# Designing a minibinder for a Nocardia YbaB/EbfC protein

A lone glutamate stands out on this site of a YbaB/EbfC DNA-binding family protein from Nocardia. It is the only charged residue in a largely hydrophobic patch, where a leucine-rich strand runs beside a helix.

Target sequence: MSAEMDALVANATQKLEALEAALYGLKQVRGRHTTDDGSVTVEVDSDGALVALSLAETVTSLPPAEVGQLIVWACRQAAEDAGNQRSKVVATLNESFVPPANPAGGTIGGGPDSA

Starting minibinder, 94 residues: DNSKLRTVEIPVEPKGEGKPFVLRVIADPELANEVAIIAALKANEKRVKLKEKGASPKEFKKKMKEYAKELLKELKEEFPEADPIELELVDEDN

Predicted complex (target, then binder):
């Protein structure tokens, strides 16, 4: 296989590995929030879906509607947290993908002076 | 099709030195949040009542297991269209 073909395959492989790492990172994203009084703790997955819900004993002294509002608020805060984490993963991916100034394959024999 | 079901974990802390255990709610994705919220509220009320009566960690765990069966019946009555609903009490360490 020519050195030019080897370089093309290596570049494509590296980009695929970076994409797979970013996708894995997105699947690992979790968001979490605990209310200020500690009464509600929520954990959500990367889509904002609830995966865990913990209530403190003091919740029983609150009206049910108020507890419901606390839970919804905590879920929204946890989803925002997951979104922040997801944005960090996306930012890392964008930094690793920079189109070359010259079209791909234009100067293969020039050596690896740019990624 | 249980490949589409969602699982929500509700940690339940026993009184005293007992280790926490988890109430696991498994339900249809569209209703899993609502089912889990109601389950958590009812389980928390039961937990508080058991602690007020001074239940030992072993008695607390036993009573919560018995209650989980009653809770499942209540959830199925409240959410008749959320079939299947499954409710399981799982130890974290023991």
């Amino acid at each position: 296989m020519s050195a030019e073909m080897d370089a093309l395959v290596a570049n494509a492989t590296q980009k695929l590995e970076a994409l797979e790492a970013a996708l894995y990172g997105l699947k690992q994203v979790r968001g979490r929030h605990t209310t200020d009084d500690g009464s509600v703790t929520v954990e959500v997955d990367s889509d904002g879906a609830l995966v865990a819900l913990s209530l403190a004993e003091t919740v029983t002294s609150l009206p049910p509607a108020e507890v419901g509002q606390l839970i919804v608020w905590a879920c929204r805060q946890a989803a925002e947290d997951a979104g922040n984490q997801r944005s960090k993963v996306v930012a890392t991916l964008n930094e690793s993908f920079v189109p070359p100034a010259n079209p791909a394959g234009g100067t293969i024999g020039g050596g690896p002076d740019s990624a | 099709d249980n490949s589409k079901l969602r699982t929500v974990e509700i940690p339940v802390e026993p009184k005293g030195e007992g280790k926490p255990f988890v109430l696991r709610v498994i339900a249809d994705p569209e209703l899993a949040n609502e089912v889990a919220i109601i389950a958590a509220l009812k389980a928390n009320e039961k937990r508080v009542k058991l602690k007020e009566k001074g239940a030992s960690p072993k008695e607390f765990k036993k009573k919560m297991k018995e209650y989980a069966k009653e809770l499942l019946k209540e959830l199925k009555e409240e959410f008749p269209e959320a079939d299947p609903i499954e409710l399981e009490l799982v130890d974290e360490d023991n």

The binder's first strand pairs with the target's strand, backbone to backbone. Its first helix covers target Leu53 and Leu55 and reaches that glutamate, Glu57. All structures here are predictions, and every change in binding is a computer's assessment of them, with nothing measured. Each variant is made from the best design so far, called the parent sequence, and compared with it.

## 1. Positions 6, 44 and 45

Problem: What happens when the binder has methionine in place of both Arg6 and Asn44, and leucine in place of Glu45?

Solution: The variant is predicted to weaken binding sharply and is dropped. In the parent sequence, Arg6 on the strand and Asn44 on the helix hydrogen-bond to the target backbone at Leu50 and Ala56, respectively. Methionine's side chain cannot do that, although no single edit can be blamed.

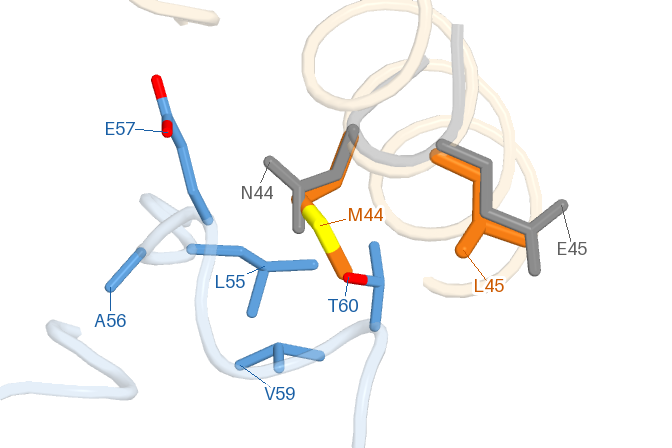
Methionine in place of Asn44 and leucine in place of Glu45, overlaid on the parent pose near target Leu55, Ala56 and Thr60, with old side chains gray, new ones orange and target residues blue. Each close-up shows one of several predicted models, with close polar atoms joined by dashes; the text goes by what most predictions agree on, which may be fewer bonds.

## 2. Position 6

Problem: How does phenylalanine in place of Arg6 fare?

Solution: The calculation strongly disfavors it. Arginine rests on target Ala49, whereas the ring lies along target Leu50 through Leu53 and the binder shifts. Despite some new helix contacts, binder Glu9 loses its backbone bond to target Val51, suggesting that the extra packing disturbs strand pairing.

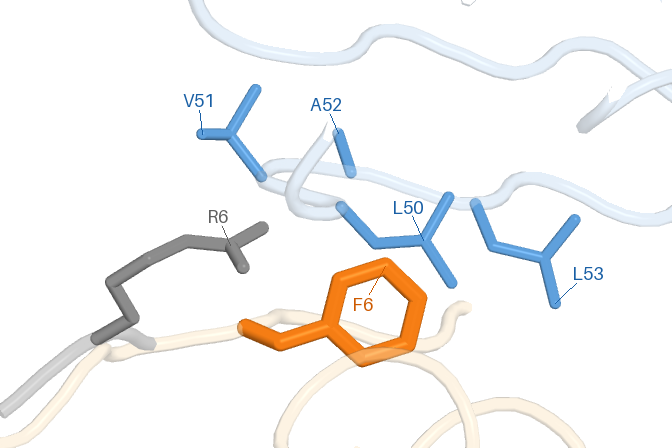
Phenylalanine in place of Arg6 beside target Leu50 through Leu53, with the old binder overlaid on the new pose.

## 3. Positions 9, 44 and 47

Problem: What about arginine in place of Glu9, glycine in place of Asn44 and histidine in place of Arg47?

Solution: Together they are expected to reduce affinity greatly, and no reliable pose emerges. Glycine may loosen the helix, while histidine probably cannot sustain Arg47's salt bridge to target Glu57.

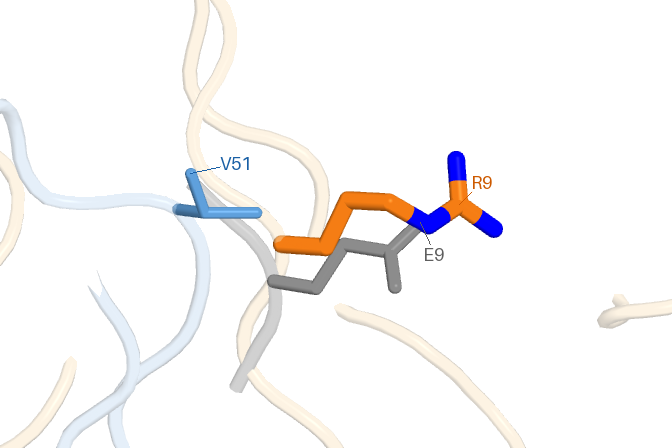
Arginine in place of Glu9, near target Val51.

## 4. Position 10

Problem: Does methionine in place of Ile10 matter?

Solution: It is predicted to destabilize the complex severely. Ile10 only grazes target Leu53, and methionine makes no lasting contact. Binder Val8 loses target Ala52, and binder Ala40 and Leu41 lose target Leu55, so the branched isoleucine may help position strand and helix.

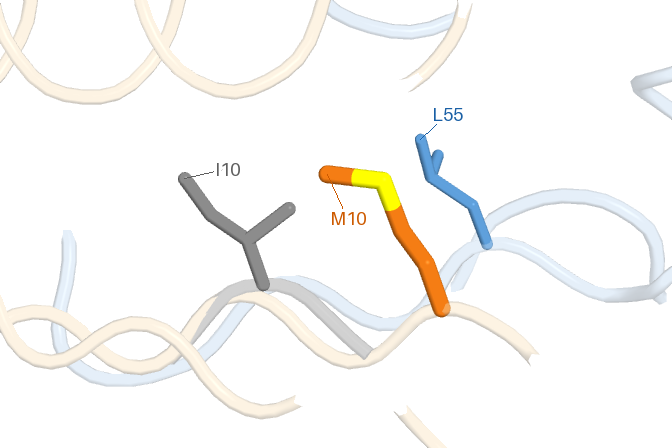
Methionine in place of Ile10 near target Leu55, with the old binder overlaid on the new pose.

## 5. Position 6

Problem: What does tryptophan in place of Arg6 do?

Solution: This edit is predicted to diminish binding greatly, leaving the binder's placement uncertain. As with phenylalanine, a rigid ring seems a poor substitute for flexible arginine beside the target's Ala49 loop.

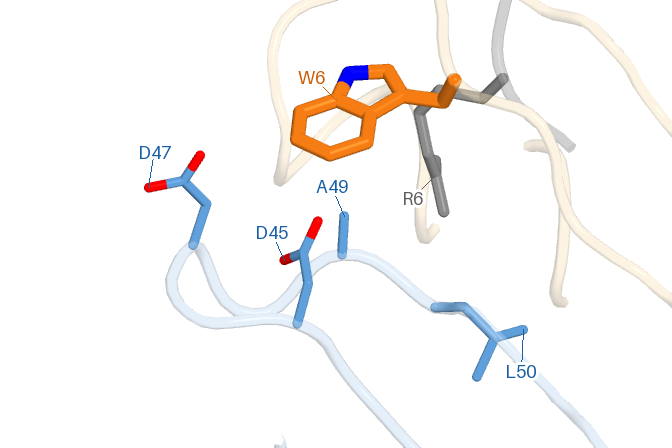
Tryptophan in place of Arg6, near target Asp45, Asp47, Ala49 and Leu50.

## 6. Position 8

Problem: How does the strand respond to asparagine in place of Val8?

Solution: The variant is heavily disfavored by the calculation. Valine sits against target Leu50 and Ala52, but polar asparagine finds no stable partner. The binder moves, and its Glu9 loses the backbone bonds to target Val51 and Leu53. Hydrophobic packing here probably supports the pairing next door.

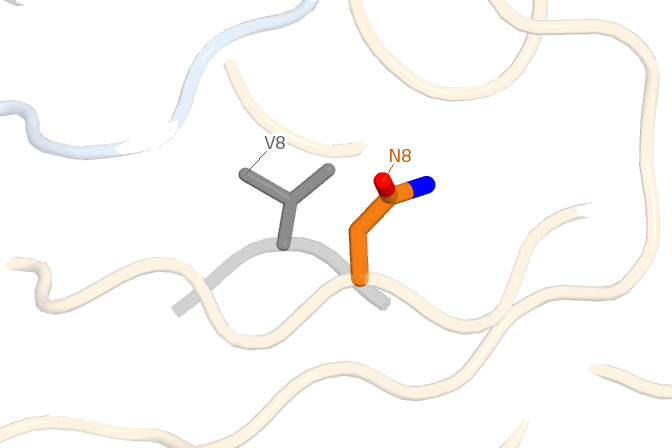
Asparagine in place of Val8, with the old binder overlaid on the new pose.

## 7. Position 37

Problem: What follows from valine in place of Ile37, on the helix?

Solution: Predicted binding is essentially unchanged, so the parent sequence stays. The shorter side chain keeps target Ile71 and gives up target Leu53, a contact that appears dispensable.

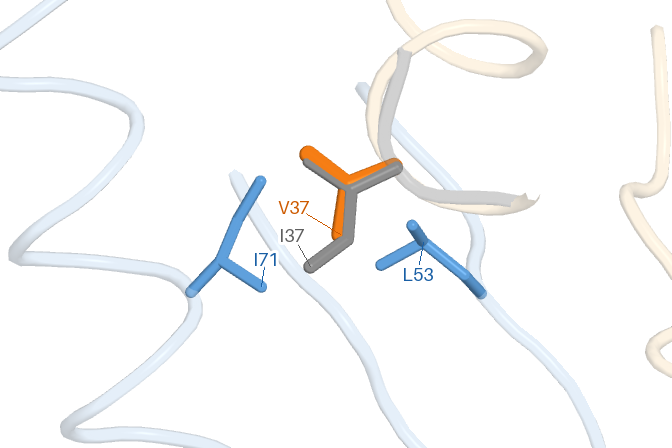
Valine in place of Ile37, with target Leu53 and Ile71.

## 8. Positions 33, 36 and 51

Problem: What if the helix takes serine in place of Asn33, glutamate in place of Ala36 and arginine in place of Lys51?

Solution: The combination is predicted to weaken binding drastically, with no dependable pose to inspect. Ala36 brushes target Leu50 and Leu53, so one possible cause is a charge pushed against hydrophobic surface.

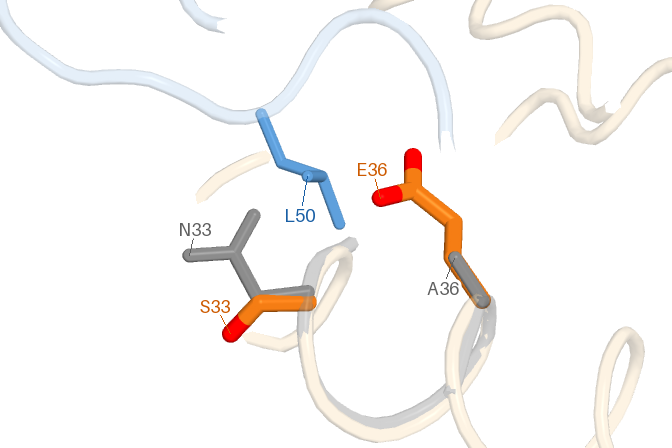
Serine in place of Asn33 and glutamate in place of Ala36, overlaid on the parent pose near target Leu50.

## 9. Positions 33, 41 and 48

Problem: How do glycine in place of Asn33, aspartate in place of Leu41 and alanine in place of Val48 perform?

Solution: They are expected to reduce affinity steeply. Leu41 normally touches target Leu55 and Val67, and Val48 meets target Glu57 and Thr60. Burying an acid while trimming that packing could be costly, but the variant cannot be placed reliably.

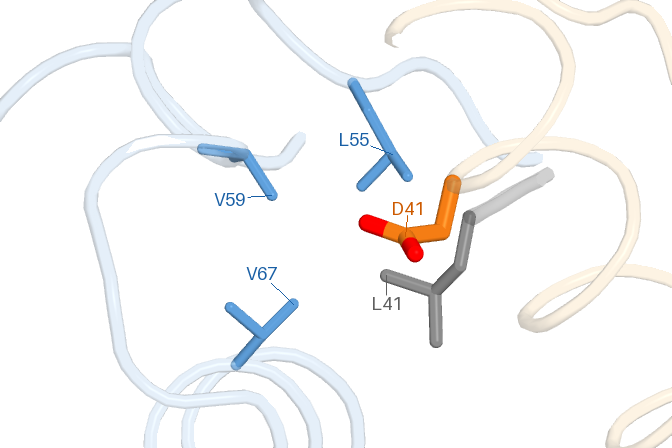
Aspartate in place of Leu41, overlaid on the parent pose near target Leu55, Val59 and Val67.

## 10. Positions 44, 47 and 51

Problem: What comes of aspartate in place of Asn44, phenylalanine in place of Arg47 and tyrosine in place of Lys51?

Solution: The calculation strongly disfavors the set and finds no convincing pose. The edits remove the positive partners of target Glu57 and add a negative charge nearby, plausibly turning attraction into repulsion.

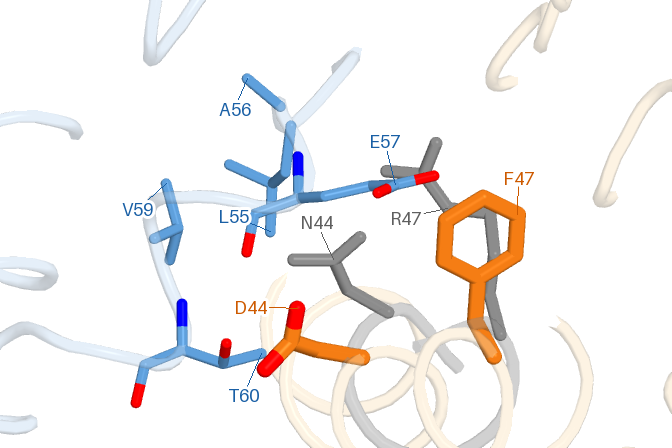
Aspartate in place of Asn44 and phenylalanine in place of Arg47, overlaid on the parent pose near target Leu55, Ala56 and Glu57.

## 11. Positions 33, 44 and 51

Problem: And isoleucine in place of Asn33, phenylalanine in place of Asn44 and asparagine in place of Lys51?

Solution: These edits are predicted to destabilize the complex greatly, and its geometry is unresolved. Losing Asn44's hydrogen bond and Lys51's salt bridge to target Glu57 may both contribute.

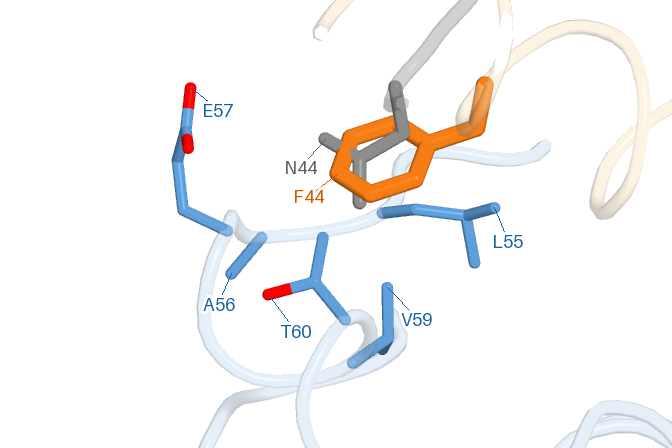
Phenylalanine in place of Asn44, near target Leu55, Ala56 and Glu57.

## 12. Position 33

Problem: What does serine in place of Asn33 do alone?

Solution: Expected affinity holds about level, and the edit is not kept. Serine settles against target Leu50, while binder Arg6 loses its hydrogen bond there, so that bond alone seems unlikely to explain arginine's value. The result also points to the other edits as the trouble in variant 8.

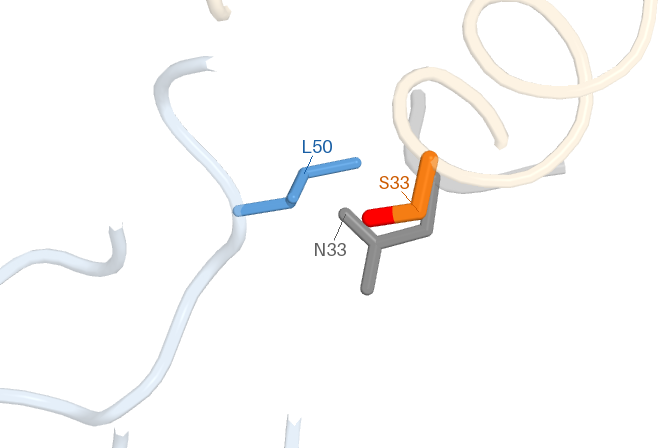
Serine in place of Asn33, beside target Leu50.

## 13. Position 41

Problem: How does methionine in place of Leu41 fare?

Solution: It is predicted to strengthen binding, and this variant becomes the parent sequence. Methionine keeps target Val67 and trades target Leu55 for Pro64 and Ile71. Its longer, unbranched chain probably fits the target helix better while remaining hydrophobic.

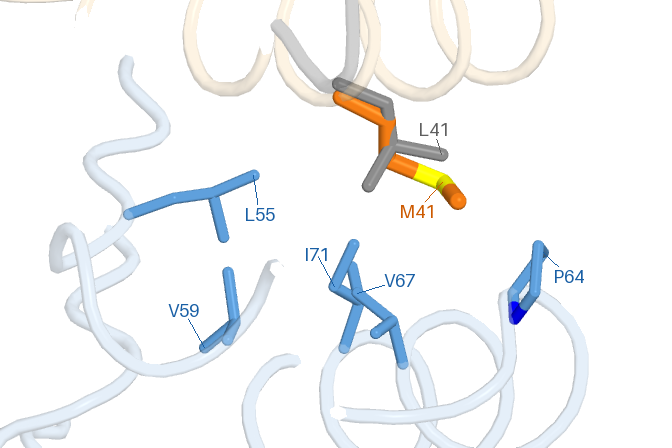
Methionine in place of Leu41, among target Leu55, Pro64, Val67 and Ile71.

## 14. Position 44

Problem: What is the effect of aspartate in place of Asn44 by itself?

Solution: It is predicted to diminish binding severely, and no trustworthy pose remains. Aspartate matches asparagine's shape but cannot donate a side-chain hydrogen bond, and it brings negative charge near target Glu57. The amide, missing from every replacement so far, is probably what suits this spot.

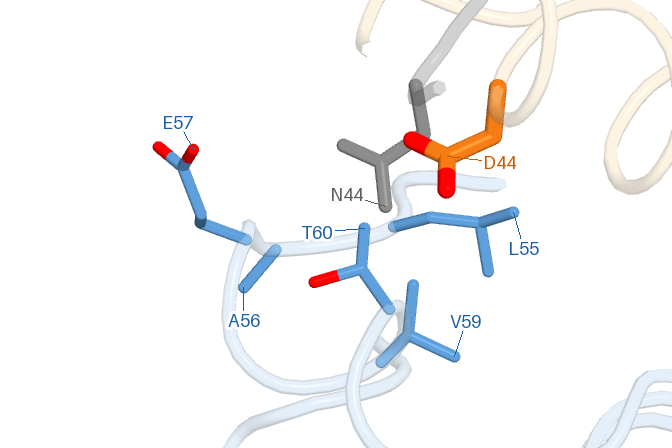
Aspartate in place of Asn44, near target Leu55, Ala56 and Glu57.

## 15. Positions 6, 10 and 41

Problem: What about lysine in place of both Arg6 and Met41, with glutamate in place of Ile10?

Solution: The variant is expected to reduce affinity sharply. It has no reliable pose, but charges at the formerly hydrophobic positions 10 and 41 are plausible causes.

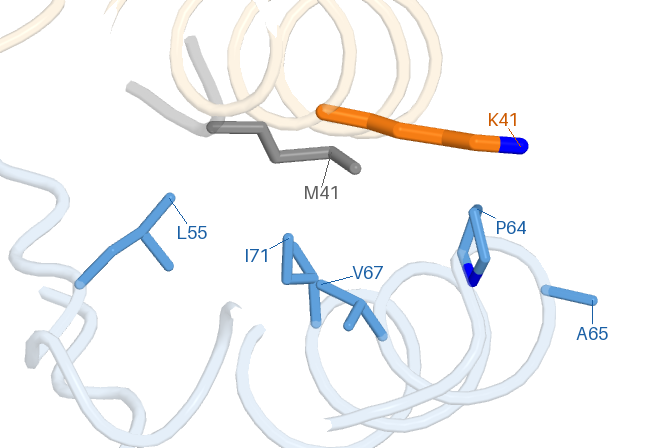
Lysine in place of Met41, near target Pro64, Val67 and Ile71.

## 16. Positions 11, 12 and 92

Problem: What happens with threonine in place of Pro11, leucine in place of Val12 and lysine in place of Glu92?

Solution: The trio is predicted to boost binding and joins Met41 in the parent sequence. Thr11 keeps proline's contact with target Ser54 and adds backbone hydrogen bonds to target Leu53 and Leu55. Leu12 reaches target Leu55, which valine did not, and binder Glu13 now bonds to target Ser54 and Leu55. Binder Val8 and Ala40 lose some packing.

Proline lacks a backbone NH, so replacing it plausibly lets the strands pair further, though no variant isolates that edit. Position 92, in a loop, has no lasting target contact before or after.

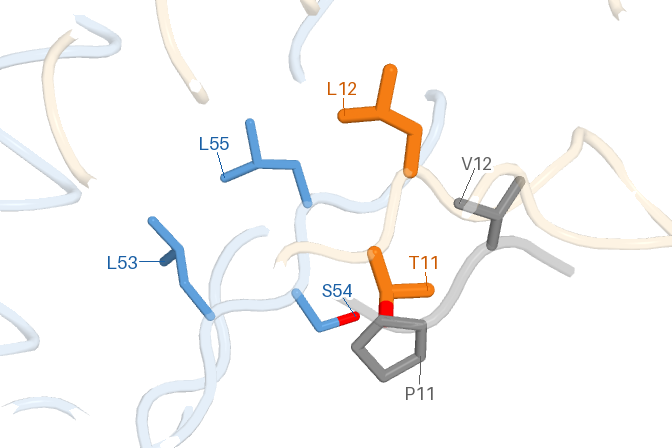
Threonine in place of Pro11 and leucine in place of Val12, along target Leu53, Ser54 and Leu55.

## 17. Position 8

Problem: Does isoleucine in place of Val8 change anything?

Solution: The calculation has no real preference, so valine stays. Both branched hydrophobic side chains rest on target Leu50.

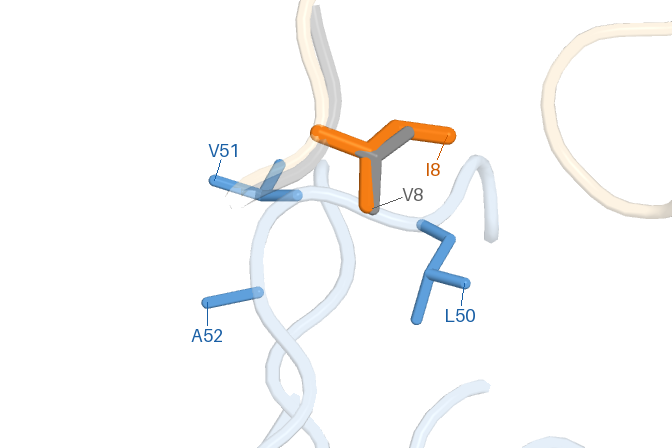
Isoleucine in place of Val8, beside target Leu50, Val51 and Ala52.

## What this target wants

The best design is variant 16, which carries Thr11, Leu12, Met41 and Lys92 and is predicted to bind far better than the start.

Final sequence: DNSKLRTVEITLEPKGEGKPFVLRVIADPELANEVAIIAAMKANEKRVKLKEKGASPKEFKKKMKEYAKELLKELKEEFPEADPIELELVDKDN

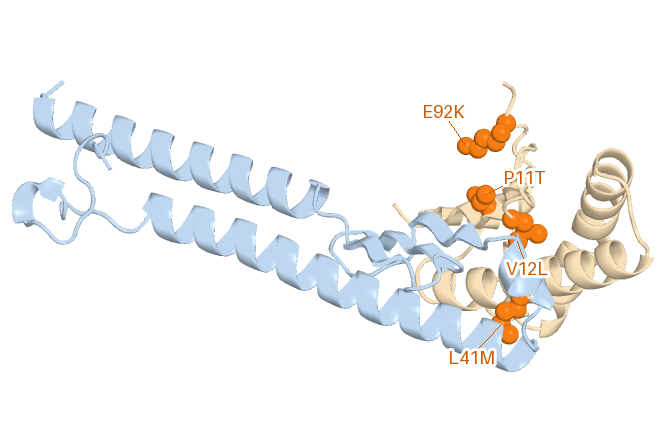
The final complex, with the target pale blue, the binder pale orange and side chains that differ from the start as orange spheres.

The predictions favor a binder strand whose backbone pairs with target Val51, Leu53 and Leu55 through positions 9, 11 and 13, uninterrupted by proline. Alongside it, they favor arginine at 6, valine or isoleucine at 8 and isoleucine at 10, with leucine at 12 covering target Leu55.

On the binder helix, they favor a branched hydrophobic residue at 37 and methionine at 41, which lies against target Gly68 in the final model. Asparagine is preferred at 44. Arg47 and Lys51 look worth keeping, though neither is edited alone: in the final model, Arg47 bonds to the target backbone and Lys51 pairs with target Glu57.

The calculations disfavor aromatic rings at 6, asparagine at 8, methionine at 10 and aspartate at 44. Less directly, the combined edits argue against charges at 10, 36 and 41, beside the target's hydrophobic face.